The target is an ASCH domain-containing protein from Alphaproteobacteria.

Target sequence: MVSCNFKKRFAEPILAGTKAQTIRANRKRHARPGELTHLFTGMRTKYCRRLGVSVCIEATPIRMDLRQGVVFCNDGWIRSQEDLDAFAVRDGFGCWDELVAFWAAEHPGIDEFDGMLIRWQPLVAADPLAIAGAAA

Starting minibinder sequence: MSERERKRERERKREESLLFIEFLREVEAAEGMERVRIAERFKRKYPDAVRRNIVFYNAIRNNVLKLTKDEIQELIEYEQRRVEILEAQ

The predicted pose of the binder on its target:
Amino acid sequence: MVSCNFKKRFAEPILAGTKAQTIRANRKRHARPGELTHLFTGMRTKYCRRLGVSVCIEATPIRMDLRQGVVFCNDGWIRSQEDLDAFAVRDGFGCWDELVAFWAAEHPGIDEFDGMLIRWQPLVAADPLAIAGAAA
Amino acid sequence: MSERERKRERERKREESLLFIEFLREVEAAEGMERVRIAERFKRKYPDAVRRNIVFYNAIRNNVLKLTKDEIQELIEYEQRRVEILEAQ
């Protein structure tokens, strides 16, 4: 069992199922295909929220060149604007330029990132609070 | 980190790109299963230096990535540009 923490901005796309992947630095342990992955925002804070639990379906190497606009991953060599935008949408952004701006703000001075692309079975669920409120 | 560590990292990255360019030129000149054998040879001979580009080496070794000559040339040009960027730092 592995826990993944996300910024609050990613809660909605994760819950909607439009984001079912994350890009993480290489570390000693990542989720492996078949393992449960617990998805959170605000981990280690009093505002911790569990978004859901899903099964990991992919954990593969990824390289992103943020200077030249290229992604190398299990999907292949992603380099056209159209394909970069589609990749960014799957990662929870509106387009590639938004992803690049986010990475520049979060990781100043990093032009190239080597890490792991972790994908899980998408969460496809209605808002649990809206459903609970309607039933009450 | 330290300036010395950053310099060593840039040199390692440059060497990895130069080796990958050499690999891509051999693949460009080859077809079919010969490309698989080239990938196996590079992985065997240079186990540490292929690590950065392991996705490509493995994809070609496993015969799941078939690049045209134009695509190979485009990738060589990308890697040459990366070398230029590293040298300018």

No experiment stands behind the structures or binding outcomes described here; all are computed predictions.

## Candidate 1

Can R52W+Y78E in the binder be regarded as beneficial? No, it is predicted to be detrimental relative to the starting design, our initial reference. Binder R52 originally forms a salt bridge with target E112, while binder Y78 hydrogen-bonds to target D65 and rests against Q68, V70 and F72. The candidate has no reliable placement, perhaps because glutamate removes the ring and brings negative charge near D65.

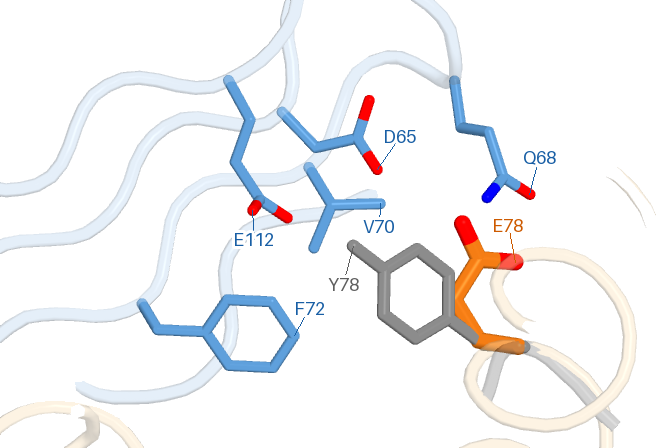
Y78E on the earlier pose, with the old side chain gray, the new one orange, and target D65, Q68, V70 and F72 blue. Throughout, dashed lines are the polar contacts of just the one model drawn; the text goes by what most predictions agree on, which may be fewer bonds.

## Candidate 2

Does N53M+E79P improve affinity? No, predicted affinity drops. In the reference, both binder residues hold target R63, N53 by a hydrogen bond and E79 by a salt bridge. Neither replacement offers that chemistry, and proline may also distort helix 5, though the new complex is too uncertain to show it.

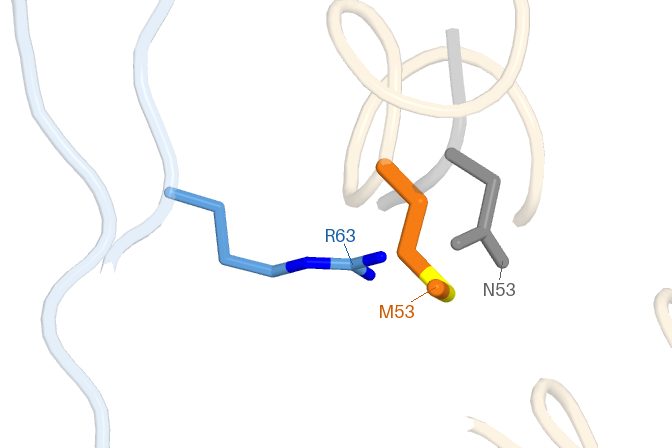
N53M on the earlier pose, beside target R63.

## Candidate 3

What verdict would you give E71A+Y78W? Unfavourable; predicted binding goes down. Binder E71 only grazes target W77, so suspicion falls on the lost tyrosine. Tryptophan is bulkier and lacks the hydroxyl suited to target D65, but no dependable pose emerges to confirm this.

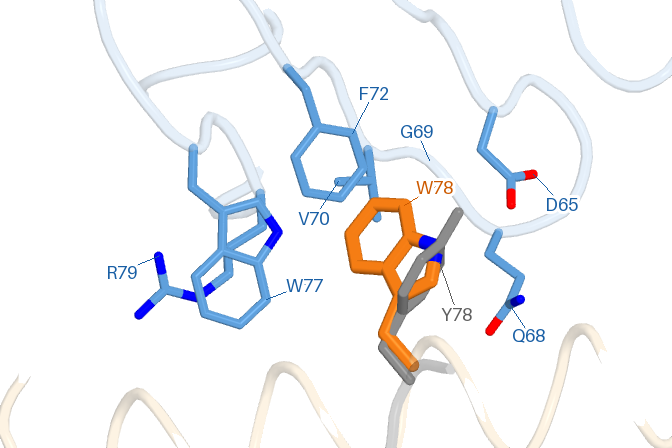
Y78W on the earlier pose, among target D65, Q68, V70, F72 and W77.

## Candidate 4

Does Y78F+Q89E leave binding unchanged? No, computed binding goes down, and the docking becomes uncertain. Phenylalanine keeps the ring but cannot hydrogen-bond to target D65, which suggests that the hydroxyl matters. However, binder Q89 brushes target D111, where a glutamate could add repulsion.

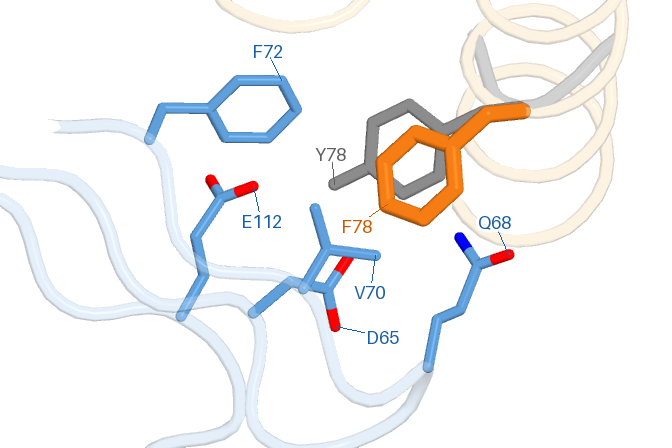
Y78F on the earlier pose, near target D65, Q68, V70 and F72.

## Candidate 5

How does binding shift, if at all, with R81Y+I85V? It is predicted to shift downward. In helix 5, binder I85 lies against target R67 and Q68, and binder R81 just reaches Q68. The shorter valine may cover that loop less well, although the candidate cannot be placed with confidence.

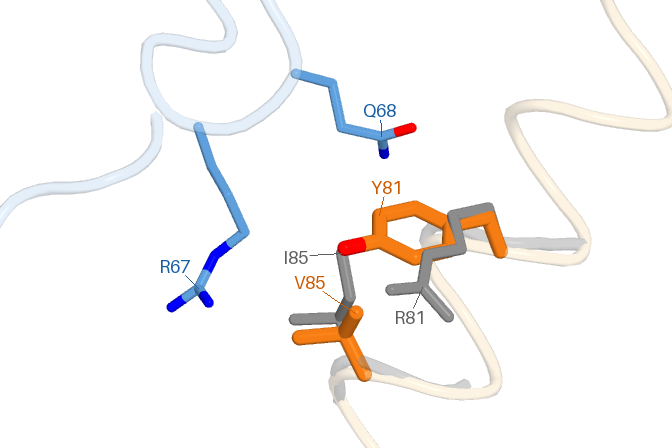
R81Y+I85V on the earlier pose, beside target R67 and Q68.

## Candidate 6

Would E15R+E79K compromise the binder's hold? Yes, the modelled hold weakens, with no clear bound arrangement. Binder E15 has no lasting target contact, whereas binder E79 pairs with target R63. Lysine there would turn attraction into repulsion, making it the likelier cause.

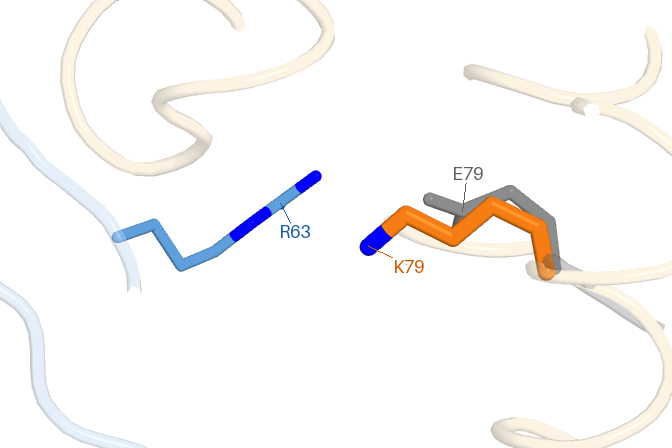
E79K on the earlier pose, beside target R63.

## Candidate 7

Is L75M+R81H beneficial for engaging the target? No, it is predicted to be detrimental. Binder L75 sits against target F72 and W77, and flexible methionine may fit these rings less snugly. Histidine might also lose the light touch of binder R81 on target Q68, but the new geometry is unresolved.

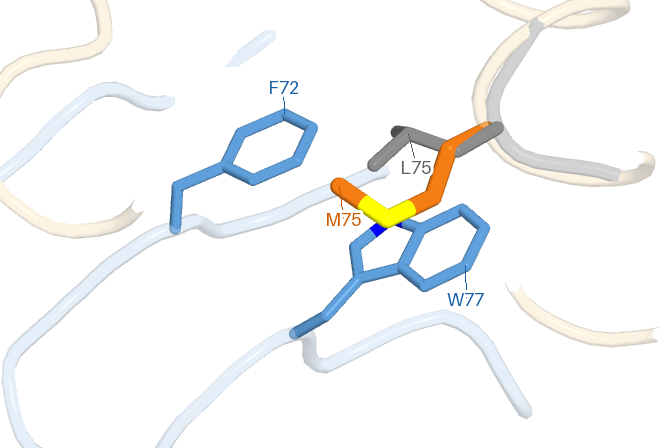
L75M on the earlier pose, with target F72 and W77.

## Candidate 8

Could you tell whether E28R+A59M improves affinity? Yes, predicted affinity improves greatly, and this becomes the reference. Neither binder position, 28 in helix 1 or 59 in helix 4, steadily touches the target before or after.

Elsewhere, binder I54 gains packing with target I62 and R63, and binder V55 trades target P61 for R63. Binder R52 loses its bridge to target E112, and binder F56 leaves target F72. The benefit seems indirect, and these contacts do not reveal which replacement supplies it.

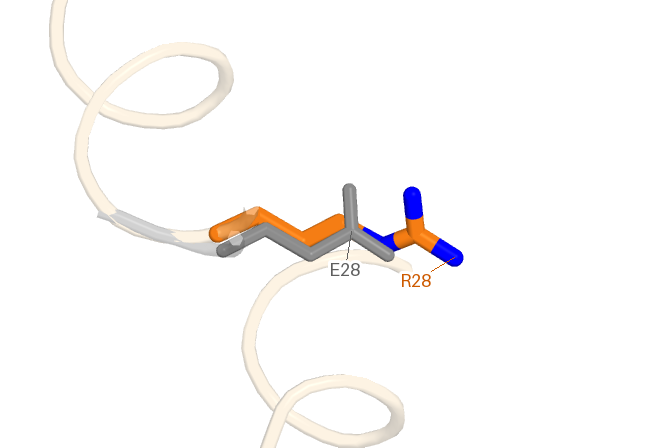
E28R, with no target residue near enough to draw.

## Candidate 9

What is your verdict on L75E+R82I? Very unfavourable; predicted binding falls sharply, and no trustworthy pose remains. Glutamate puts a charge where binder L75 meets the rings of target F72 and W77. Isoleucine removes the charge of binder R82 from near target R63, a possible relief, but forfeits its salt bridge to target E112.

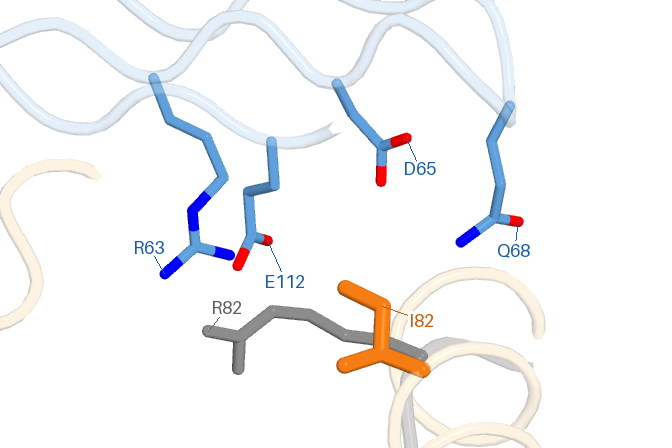
R82I on the earlier pose, near target R63, D65, Q68 and E112.

## Candidate 10

Is binding unchanged by L75E+Y78Q? No, it is predicted to fall steeply. Binder L75 and Y78 together cover target V70, F72 and W77. Polar replacements probably suit this greasy patch poorly, which would explain why the binder finds no convincing position.

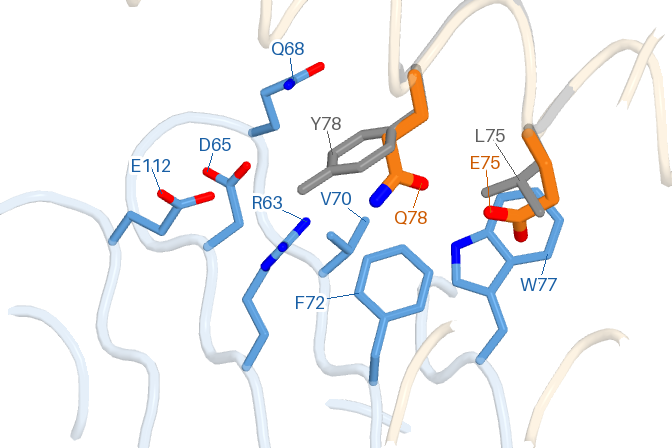
L75E+Y78Q on the earlier pose, with target D65, V70, F72 and W77.

## Candidate 11

Which way, if any, does R81Y+Q89M shift binding? The prediction shifts downward. In the current reference, binder R81 hydrogen-bonds to target Q68, whereas tyrosine merely leans on it. Binder M89 also loses a faint contact with target D111, though the missing hydrogen bond seems the greater cost.

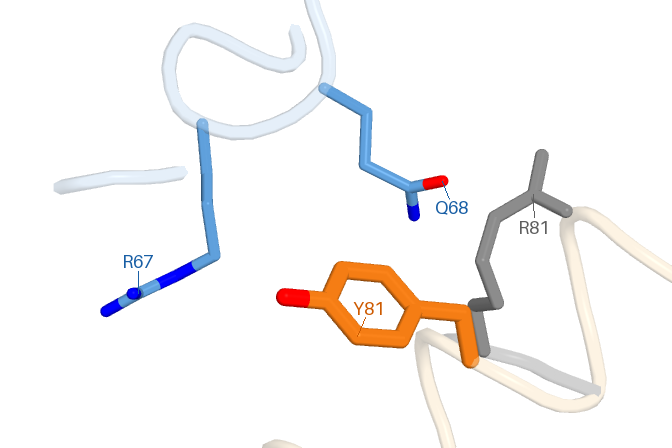
R81Y beside target R67 and Q68.

## Candidate 12

Would V55I+E74S be likely to loosen the hold? Yes, a looser hold is predicted. Binder I55 meets target R63 and F72 just as valine does. Binder S74 still touches target W77 but loses glutamate's packing and salt bridge with target R79, so length and negative charge probably matter here.

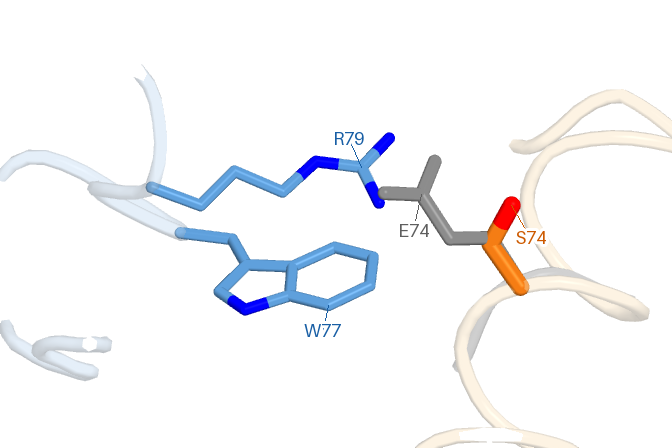
E74S beside target W77 and R79.

## Candidate 13

Can N58T+Y78V be counted as beneficial? No, it is predicted to be strongly detrimental. Binder V78 makes a backbone hydrogen bond to target Q68, but tyrosine's broad packing and its bond to target D65 disappear, plausibly the main loss. Binder I85 also leaves target Q68, and binder T58 lacks asparagine's glancing contact with target P61 and C73.

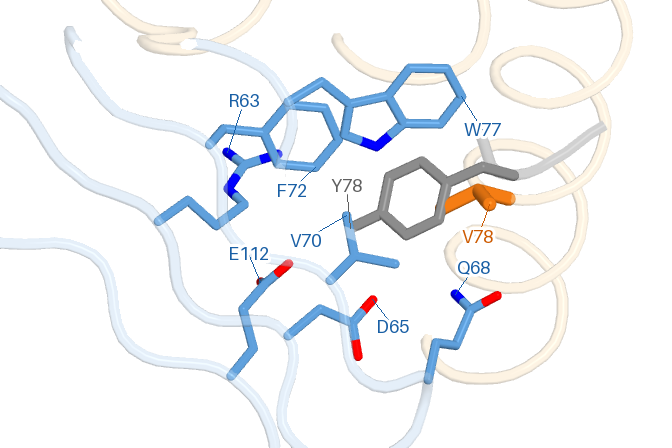
Y78V among target D65, Q68, V70 and F72.

## Candidate 14

Does affinity improve with I54N+E74H? No, computed affinity drops greatly. Binder N54 exchanges packing on target I62 and R63 for contact with D114 and hydrogen bonds to the backbone of I62 and G115. Binder Y57, N58 and N62 gain contacts too. Yet binder H74 keeps only target W77, losing the R79 bridge as serine does. The added contacts apparently cannot repay the losses.

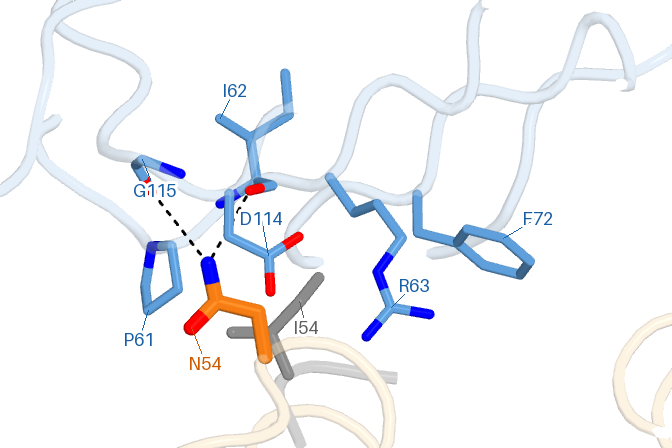
I54N near target P61, I62, R63, D114 and G115.

## Candidate 15

How would you judge L75W+R81W? Very unfavourable; modelled binding falls far. Binder W75 now meets target P61, R63 and F72, while binder W81 swaps its hydrogen bond to target Q68 for packing on D65, Q68, V70 and W77. The binder shifts, and its I54 leaves target P61, I62 and R63 for D114. The large rings may force a poorer overall fit.

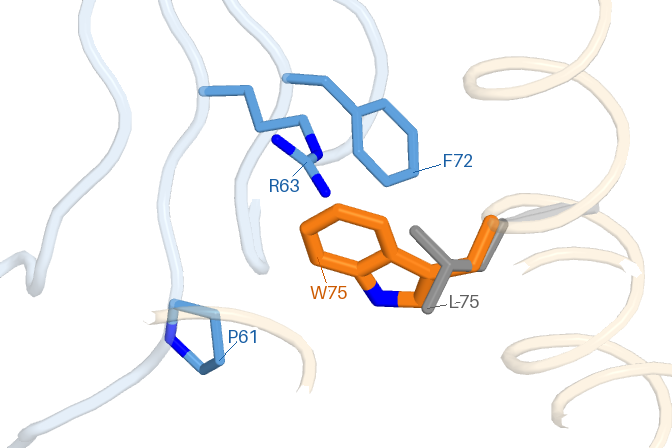
L75W with target P61, R63 and F72, the old binder overlaid on the new pose.

## Candidate 16

Does E71Q+L75V leave binding as it is? No, predicted binding goes down. Binder V75 keeps target W77 but loses F72, probably because valine is too short. Binder Q71 gives up only marginal contacts. Nearby, binder E74 stops packing against target W77 and R79, although binder Y78 picks up W77.

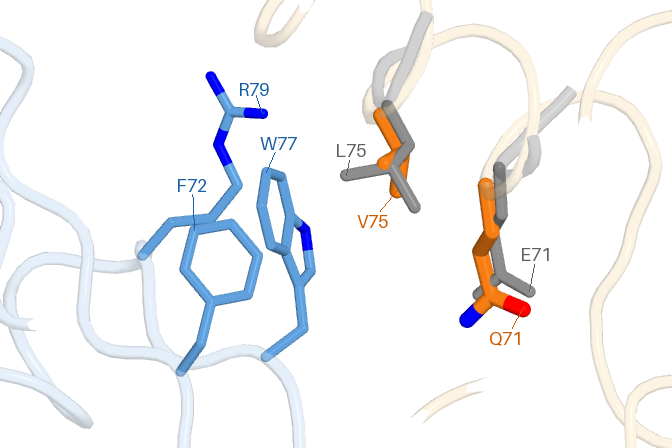
E71Q+L75V near target F72, W77 and R79.

## Candidate 17

How does binding shift, if at all, with E15R+R44K? It is predicted to shift far upward, and this becomes the reference. Neither position, in binder helices 1 and 2, has a persistent target contact before or after. Binder R52 gains a backbone hydrogen bond to target R63, and binder V55 gains target P61 and I62 as binder I54 withdraws from that strand.

The contacts do not explain how either replacement causes this. E15R also appears in candidate 6, which fits E79K being the problem there, though the backgrounds differ.

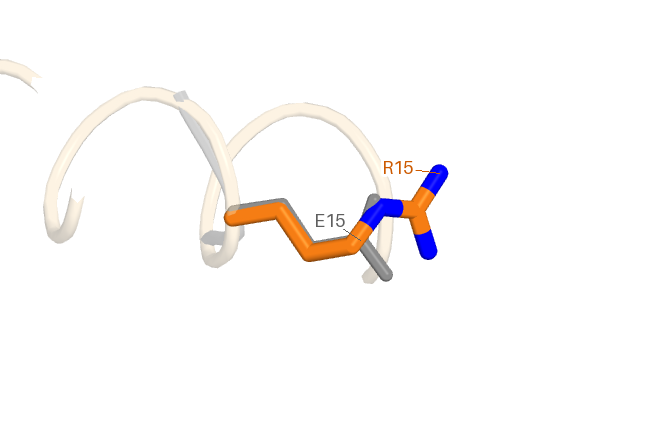
E15R, the old binder overlaid on the new pose, with no target residue close enough to draw.

## Candidate 18

Would K13F+L75F compromise the hold on the target? Yes, the predicted hold weakens greatly. Binder F13 loses a slight touch on target E112, while binder F75 meets target W77 as leucine does. In helix 4, binder N58 and N63 lose their hydrogen bonds to target N74 and D75, perhaps because the bigger ring displaces that helix.

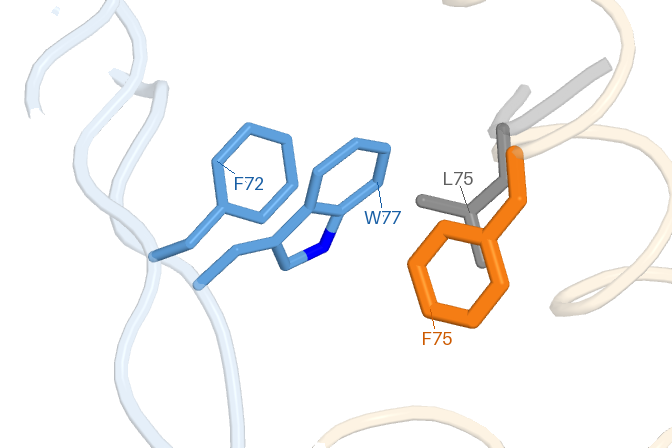
L75F beside target F72 and W77.

## Candidate 19

Can R52K+E71D be regarded as beneficial? No, it is predicted to be about neutral, and the reference stays. Binder K52 keeps the backbone hydrogen bond to target R63, and binder D71 still skims target W77 and R79. Both replacements preserve charge, which may explain the tolerance. A new salt bridge from binder K13 to target E112 brings no evident gain.

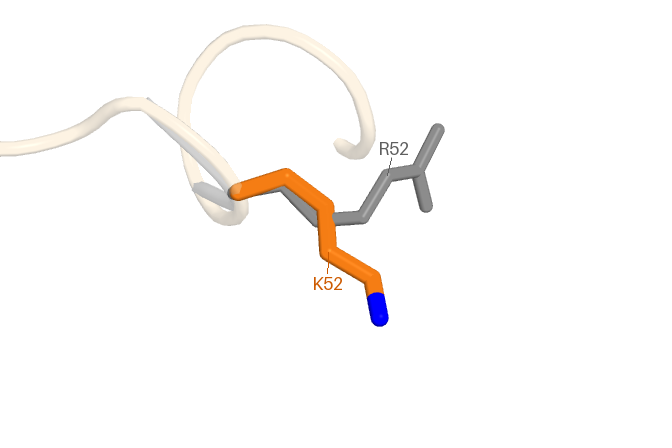
R52K, with no target residue near enough to draw.

## What the target wants

The best design is candidate 17, which carries E15R+E28R+R44K+A59M. It has a confidently modelled interface and is predicted to bind far better than the start.

Final sequence: MSERERKRERERKRRESLLFIEFLREVRAAEGMERVRIAERFKKKYPDAVRRNIVFYNMIRNNVLKLTKDEIQELIEYEQRRVEILEAQ

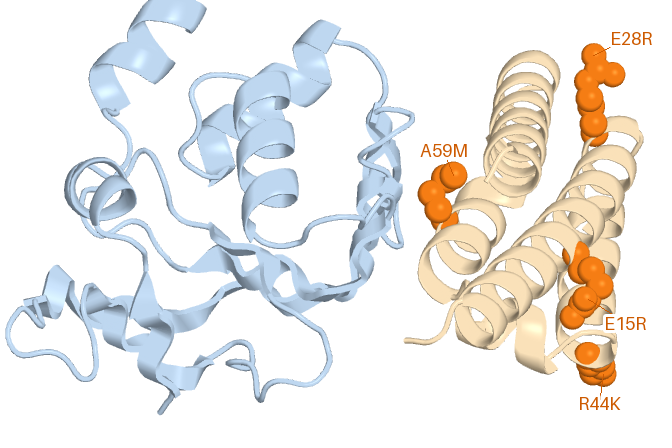
The final complex, with the target pale blue, the binder pale orange and the changed side chains as orange spheres.

In binder helix 5, the predictions favor glutamate at 74 for target R79, a medium-sized leucine at 75 against target W77, and tyrosine at 78 to bond with target D65 while covering V70 and F72. Further along, they favor arginines at 81 and 82 for target Q68 and E112, and isoleucine at 85 against target R67 and Q68.

Binder helix 4 supplies much of the remaining interface. Its nonpolar V55, F56 and M59 gather around target F72, with M59 now also reaching G76 and W77. Binder N58, N62 and N63 hydrogen-bond to the target loop at N74 and D75, while binder R52 and N53, just before the helix, hold target R63.

Because the replacements come in pairs, each single-position lesson is an inference. With that caution, the predictions argue against resizing or charging binder L75, replacing Y78, or removing the acids at 74 and 79. They favor keeping these side chains and exploring positions outside the direct contacts, where the large gains arise alongside rearranged packing of helix 4.